# Reading a nanobody interface with a bacterial cupin

The target is a cupin from Alphaproteobacteria, possibly one domain of a larger protein. Its site combines strands bearing aromatic and charged side chains with neighbouring loops, one of them rich in glycine.

Target sequence: MTMPTVSLFEQAAELAHAVLADWGAVPEPLGDEISHTSGRILTGGGGQFPESGYWRCTPGSWRCEIARAEFCQFLEGECTYTSDDGEIIEIRGGDTAWFPEGWKGRCDVRRTMGKTYVIL

Starting nanobody (VHH): QVQLVESGGGLVQAGGSLRLSCAASRSISNIYIMGWYRQAPGKQRELVADISIGGSTNYADSVKGRFTIARDNAKNTAYLQMNSLKPEDTAVYYCNAELGGNHNTLLWGQGTQVTVSS

A model of the two together, with the target as the first chain:
């Protein structure tokens, strides 16, 4: 049997400057400025969980209902998450967040976001 | 901007059949799971069936053997074949999709009415 291998993002913050795969516009935009996403998979993906990677999101507002619990380490950007119940979470580079499955709300991105994440 | 569009609902007599379809309004990659939930008046929305991108299926006990879910990944479309319908199957049926590529979000259709008369 071969040993499993390690997947690595060297200098993950430098992915802010990298060419990333186009993951498309957010599916539920809420205004005229439409956030676009891009990223790079570290593990999983294509329906295989846990999925981890790097995600970039440009300014705009969008609605979401979180499908799976997600750990986020934000490295850059500025945004506000507002839940349907009115909870307001300000996010900046350096912040860490855990989004539980079933969270519903909106995100307002003011400066391009970059994060590493794990979706369970 | 991405919408799930259901079709195929309607009125049918008990014992009859209907086939629901749900398509994404534009091409999107990595729809990991597509499925149907239903909600009858005064009840909570409940899972009917879902199917993963790899073809694995789940069914509610109340529909096993009567309903069959399938998907066409090239068309981003899911189908629910509903046979041997009962009045208890009367509900609004909602398509949903779990997206990947770090959208990590559920999308829901507008719903389609299925009414089974005795």

Numbering runs sequentially along each chain rather than by an antibody scheme, and residues are the binder's unless marked as the target's. All structures and binding effects here are computed, so experiments could show otherwise. Each design alters the parent, meaning the best design so far, and replaces it only by improving on it.

## 1. I28V and N104G

In CDR1, I28 has no steady contact. In CDR3, N104 hydrogen-bonds to the target's E70 and the backbone of A67 and R68, and touches its I119. Should we worry that I28V with N104G might harm binding?

Yes, binding is predicted to worsen. V28 finds no steady partner, and G104 keeps only the backbone bond to target A67. Losing the asparagine side chain is the likelier cause, though the swaps are not separated.

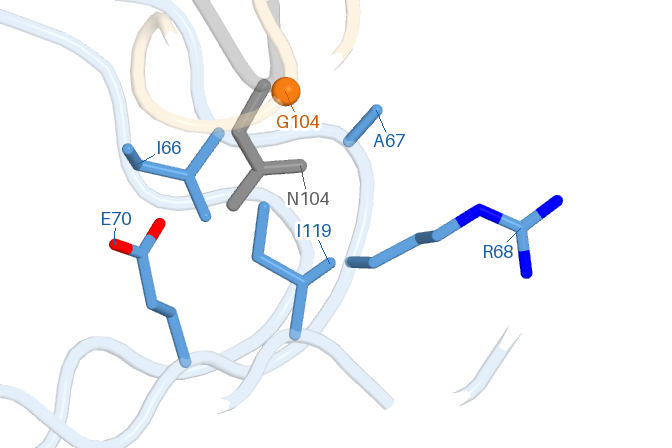
N104G near target A67, R68, E70 and I119, with the old side chain gray, the new residue orange and the target's residues blue. Dashes in these pictures mark polar contacts in a single prediction; the description keeps to bonds found in a majority of the models.

## 2. L99Y and L106W

In CDR3, L99 rests against target P27, while L106 lies along target E65 and A67 and pairs backbones with E65. Suppose L99Y and L106W were present. Would this be a poorer binder?

Yes, a far poorer one in the model, which cannot place it reliably. Either large ring may fit badly where a leucine sits.

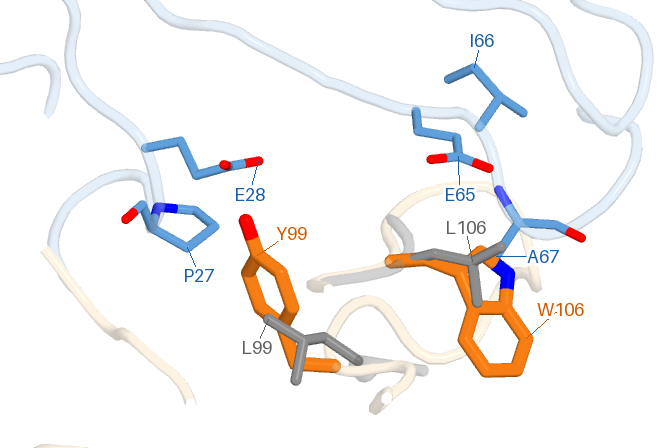
L99Y and L106W laid onto the parent's pose, near target P27, E65 and A67.

## 3. G101S and L107G

G101 in CDR3 only grazes target W23 and E51, and L107 leans on target E28. Would G101S with L107G strengthen the grip?

No, the predicted grip is much weaker, and no dependable binding arrangement emerges. One swap restricts a flexible backbone and the other removes a hydrophobic side chain, so either could disturb the loop.

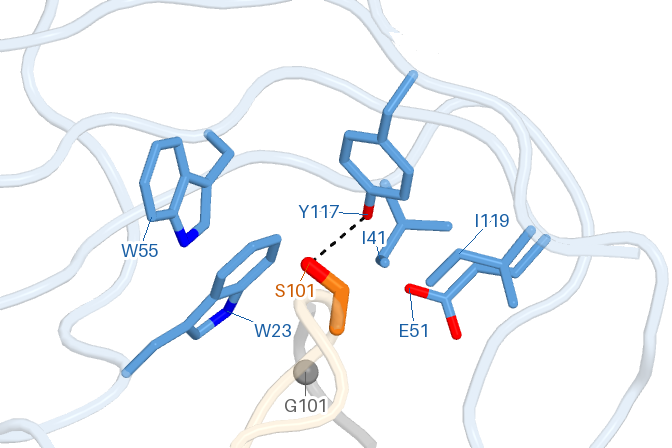
G101S near target W23, E51 and W55.

## 4. L107G

Now L107, the neighbour of target E28, changes by itself. Would L107G tighten or loosen the grip?

It should loosen it greatly, again leaving the binder's placement uncertain. This swap alone is enough to account for the previous result. The leucine may brace the base of CDR3 as well as touch the target.

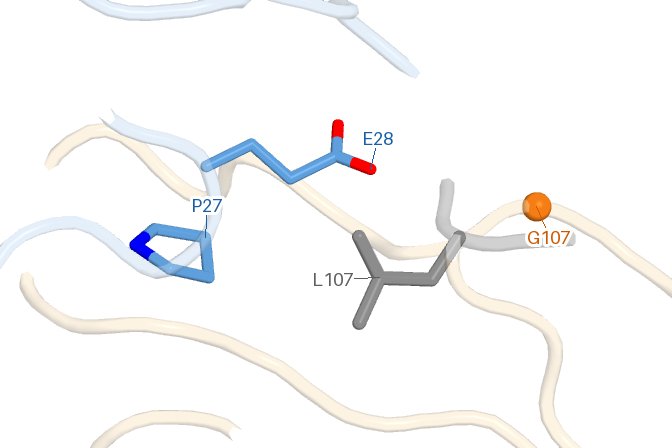
L107G beside target P27 and E28.

## 5. G101H

G101 sits just within reach of target W23 and E51. Is there reason to fear that G101H will wreck binding?

No, predicted binding stays about the same, and the parent is retained. H101 meets target W23, and N102 gains hydrogen bonds to target E70 and K115. However, Q1 and V2 let go of target P29 and P27, so gains and losses may cancel.

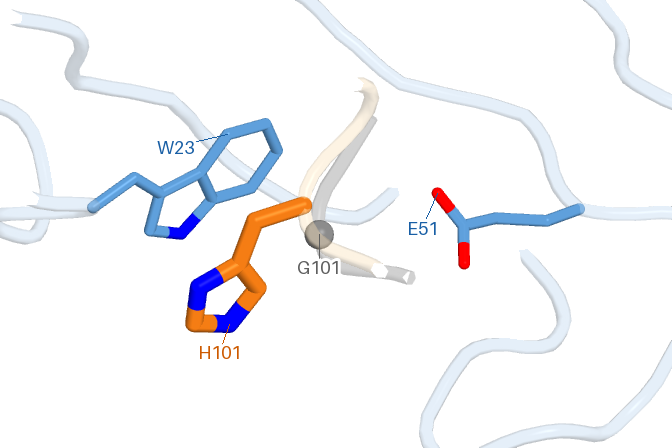
G101H beside target W23 and E51.

## 6. N104M

N104 makes polar links to target A67, R68 and E70 and touches its I119. Suppose N104M were present. Would binding be poorer?

Yes, the model expects a poorer binder. M104 nestles against target F49 and I119 but forms none of those hydrogen bonds. Hydrophobic contact apparently does not repay the loss of an amide beside charged residues.

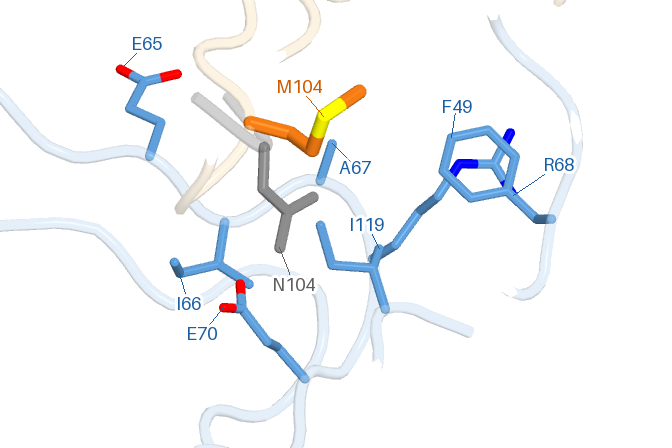
N104M among target F49, R68, E70 and I119.

## 7. G101H and N102H

G101 skims target W23 and E51. Next to it, N102 touches target W23 and bonds through its backbone to target W55. Would G101H with N102H strengthen the hold?

No, the computed hold weakens sharply, with no trustworthy pose. Since G101H alone is tolerated, suspicion falls on a ring at 102, or on crowding between adjacent histidines.

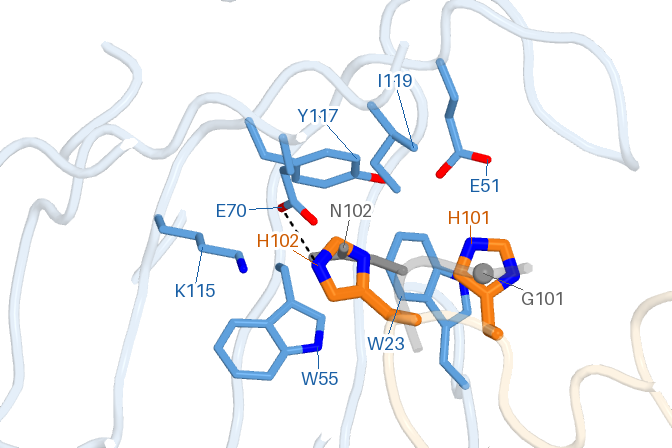
G101H and N102H near target W23, E51, W55 and K115.

## 8. N102S and N104L

N102 contacts target W23 and W55, while N104 hydrogen-bonds to target A67, R68 and E70. Would N102S with N104L tighten or loosen the grip?

The prediction is that they loosen it. S102 bonds to target E70 and K115 and touches its W55 and Y117. L104 lies against target F49, R68 and I119 without hydrogen bonding. The likeness to N104M points toward position 104, without clearing the serine.

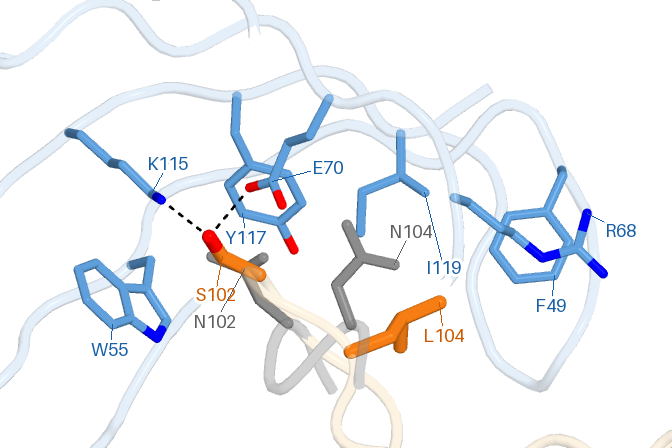
N102S and N104L among target F49, W55, R68, E70, K115 and I119.

## 9. T105P

T105 in CDR3 hydrogen-bonds to the backbone of target E65. Should we worry about T105P?

Yes, predicted binding drops steeply, and the model settles on no reliable complex. Proline cannot donate a hydrogen bond, and its ring may distort the stretch of CDR3 that runs alongside the target's backbone.

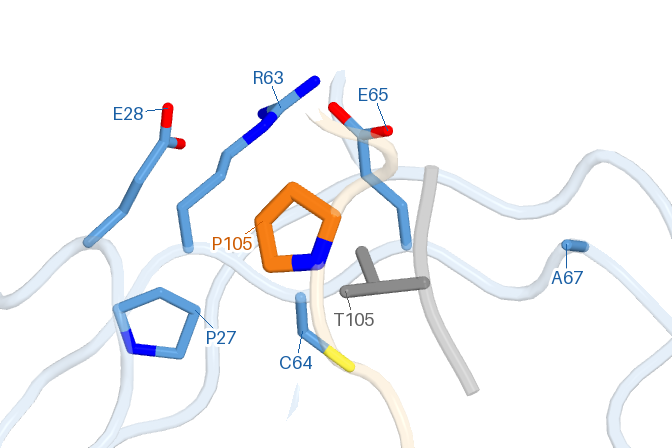
T105P near target P27, C64 and E65.

## 10. N30P

N30 in CDR1 makes no lasting contact with the target. Suppose N30P were present. Would this be a poorer binder?

No, a better one by prediction, and it becomes the parent. P30 has no steady contact either, but I28 now reaches target D22, W23 and G24. Proline may hold CDR1 in a shape that suits this surface.

CDR3 also sits differently in the new parent. G101 takes over the backbone bond to target W55, and H103, originally against target P27, occupies a pocket formed by the target's W62, I66, Y81 and F99.

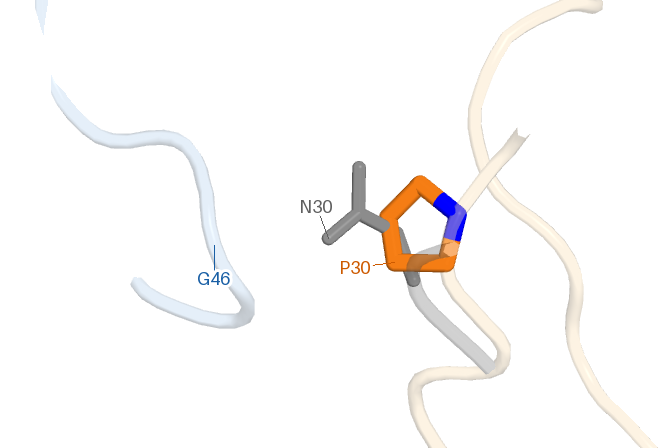
N30P with target G46.

## 11. L106Y

L106 pairs backbones with target E65 and lies against that residue and A67. Would L106Y strengthen the grip?

No, the modelled grip is far weaker. Y106 keeps the same contacts, so these do not explain the drop. Elsewhere, G101 loses its bond to target W55 and N102 leaves target W62, suggesting that the ring unsettles the loop.

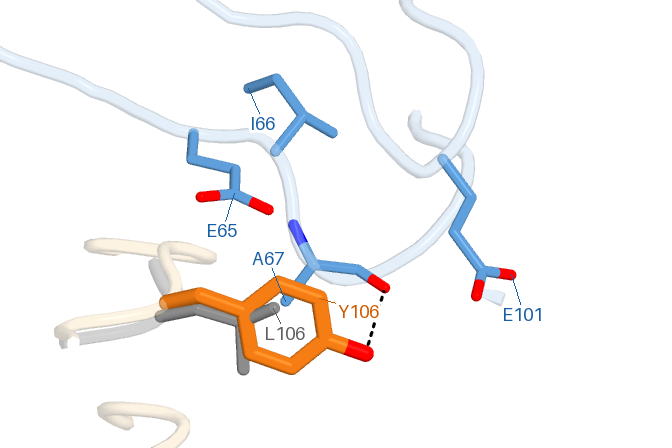
L106Y beside target E65, I66 and A67.

## 12. N102Y and T105M

N102 now touches target W62, and T105 bonds to the backbone of target E65. Would N102Y with T105M tighten or loosen the grip?

They are expected to loosen it greatly. Y102 lies instead against target W23 and I41, while M105 trades the hydrogen bond for contact with target P27 and C64. I28 also loses target D22 and W23. Either larger side chain may displace the loops.

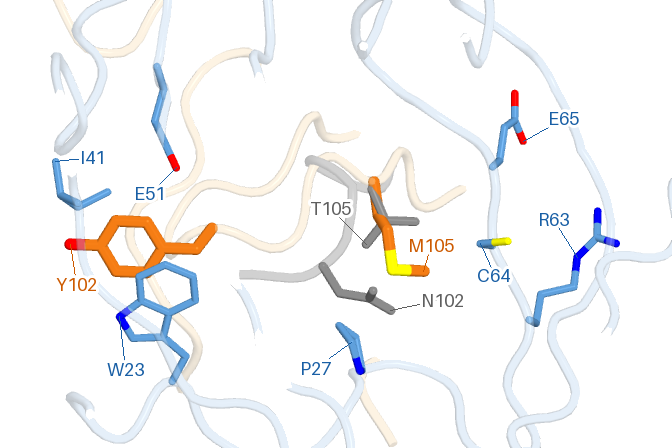
N102Y and T105M near target W23, P27, I41, C64 and E65.

## 13. S29K and L106F

S29 in CDR1 hydrogen-bonds to the backbone of target W23, and L106 flanks target E65 and A67. Might S29K with L106F damage binding?

Yes, severely, according to the model. K29 touches target W23 without the hydrogen bond. F106 keeps the backbone pairing but no longer nestles against target E65. The same links to target W55 and W62 vanish as with L106Y, which hints at the ring, though the lysine may share the blame.

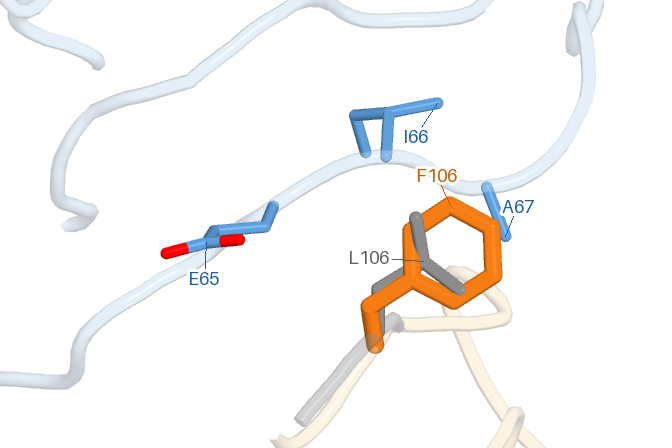
L106F beside target E65, I66 and A67.

## 14. H103Y and T105N

H103 fills the pocket of target W62, I66, Y81 and F99, hydrogen-bonding to target E70 and Y81. T105 bonds to the backbone of target E65. Suppose H103Y and T105N were present. Would binding be poorer?

Yes, much poorer in the prediction. Y103 lies outside the pocket, along target G24 to P27 and T37. N105 keeps the backbone link and adds one to target R63. The vacated pocket is the likelier cost, and fresh hydrogen bonds elsewhere do not seem to cover it.

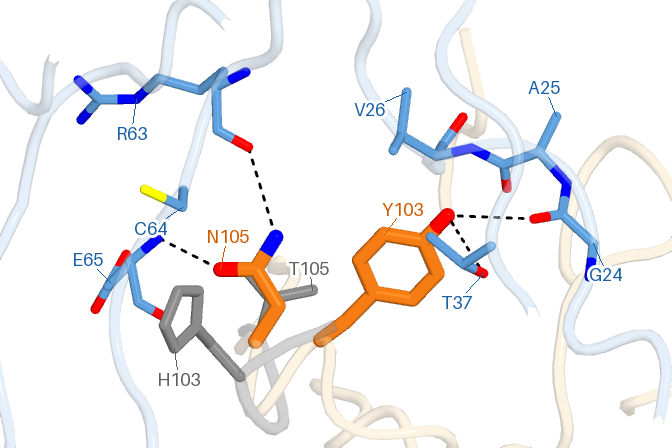
H103Y and T105N near target G24, A25, V26, T37, R63 and E65.

## 15. L99F and L107T

L99 and L107 both rest on target P27, and L107 also meets target E28. Would L99F with L107T strengthen the hold?

No, the predicted hold is far weaker. F99 in the binder still touches target P27, but T107 hardly reaches the target. As with L107G, a shorter side chain at 107 probably withdraws support, although the new ring may also contribute.

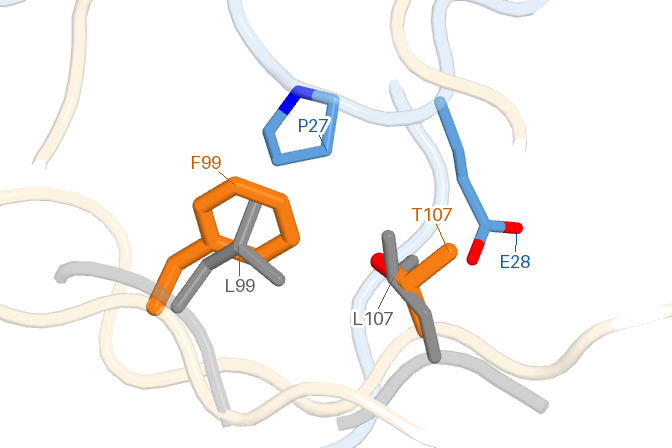
L99F and L107T beside target P27 and E28.

## 16. I28V and G101S

I28 lies against target D22, W23 and G24, and the backbone of G101 bonds to target W55. Would I28V with G101S tighten or loosen the grip?

They should loosen it drastically, and the model gives no convincing pose. Valine may fall short of the CDR1 patch, or serine may alter the CDR3 turn. Neither is tested alone.

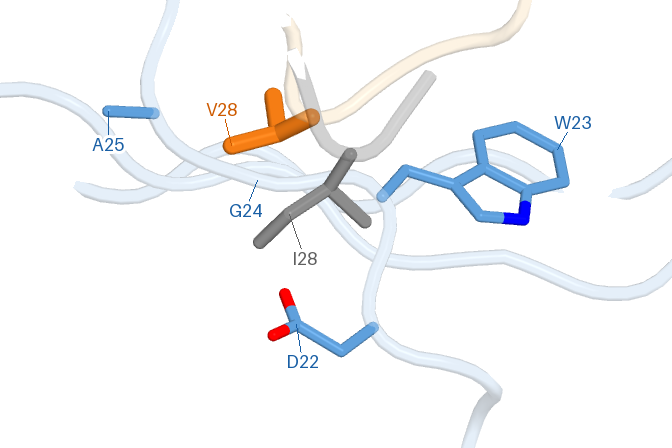
I28V laid onto the parent's pose, beside target D22, W23, G24 and A25.

## 17. Y32W and L106R

Y32 in CDR1 covers target G46, G47 and F49 and hydrogen-bonds to target E51. L106 runs beside target E65 and A67. Should we fear that Y32W with L106R will wreck binding?

No, they are predicted to enhance it, and both pass into the new parent. W32 spreads over target G45 to G47, giving up F49 but keeping the bond to E51. R106 preserves the leucine's contacts and adds a salt bridge to target E65. A broad ring plausibly suits exposed glycine backbone, and a flexible cation suits glutamate, but the credit cannot be divided.

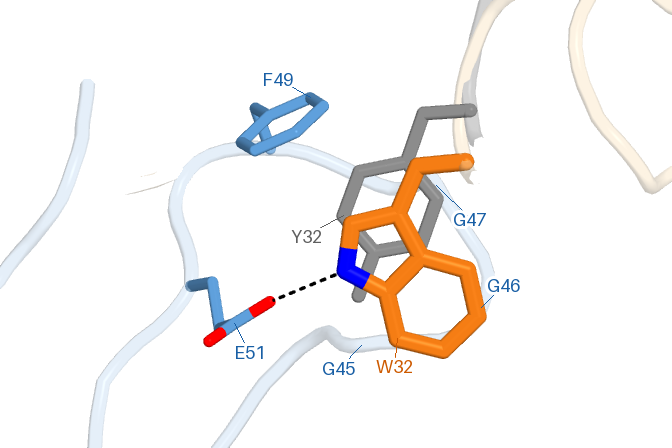
Y32W beside target G45, G46, G47, F49 and E51.

## 18. G101D and N102G

The backbone of G101 now bonds to target T37 and W55, and N102 touches target W62. Suppose G101D and N102G were present. Would this be a poorer binder?

No, the model expects a better one, and both swaps are kept. D101 retains the backbone bond to target W55, and the backbone of G102 bonds to target K115. H103 gains contact with target W55 and a bond to K115, while leaving target F99. Moving the glycine along by one position may let the turn seat H103 better, though neither swap is isolated.

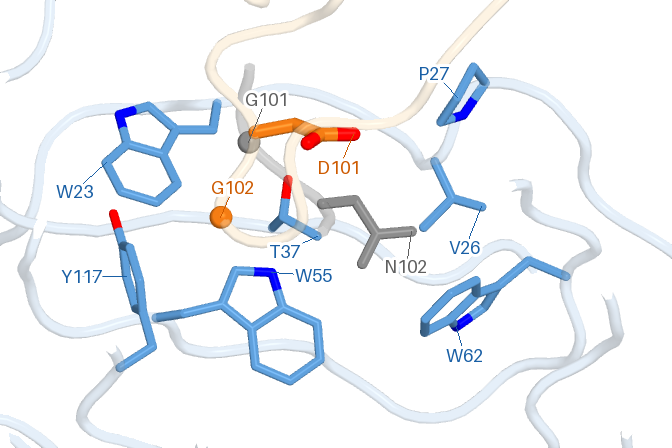
G101D and N102G near target W23, T37, W55 and W62.

## The best design

The best design carries N30P, Y32W, G101D, N102G and L106R. It is predicted to bind far better than the start, with a confidently modelled interface.

Final sequence: QVQLVESGGGLVQAGGSLRLSCAASRSISPIWIMGWYRQAPGKQRELVADISIGGSTNYADSVKGRFTIARDNAKNTAYLQMNSLKPEDTAVYYCNAELGDGHNTRLWGQGTQVTVSS

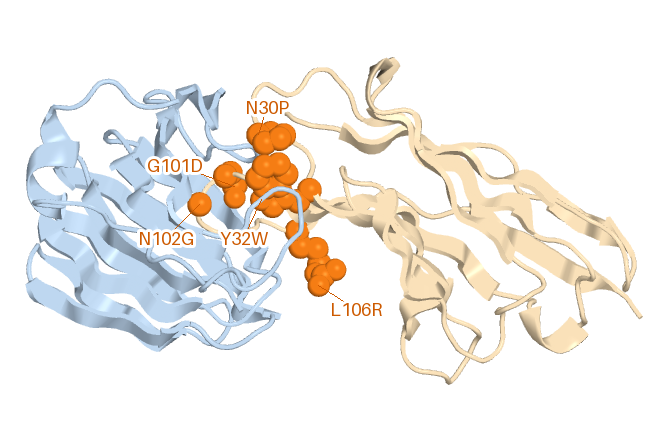
The whole final complex, with the target pale blue, the binder pale orange and side chains that differ from the start as orange spheres.

## What this target wants

The predictions favor a CDR3 that places H103 among the target's W55, W62, I66 and Y81, bonding to its E70, Y81 and K115. D101 and G102 lead into that pocket with backbone bonds. Beyond it, they favor asparagine at 104 and threonine at 105, although in the final pose N104 bonds only through its backbone and T105 rests on target P27. R106 and E98 supply charges opposite to target E65 and R68, and leucines remain the preferred choice at 99 and 107.

In CDR1, the model favors proline at 30, with I28 and S29 against target D22 to G24. A broad, hydrogen-bonding ring at 32 suits the target's glycine loop and E51.

The clearest things to avoid, each predicted to weaken binding by itself, are methionine at 104, proline at 105, tyrosine at 106 and glycine at 107. New aromatic rings at 99, 102 and 103 also fare badly, though they are seen only alongside other swaps.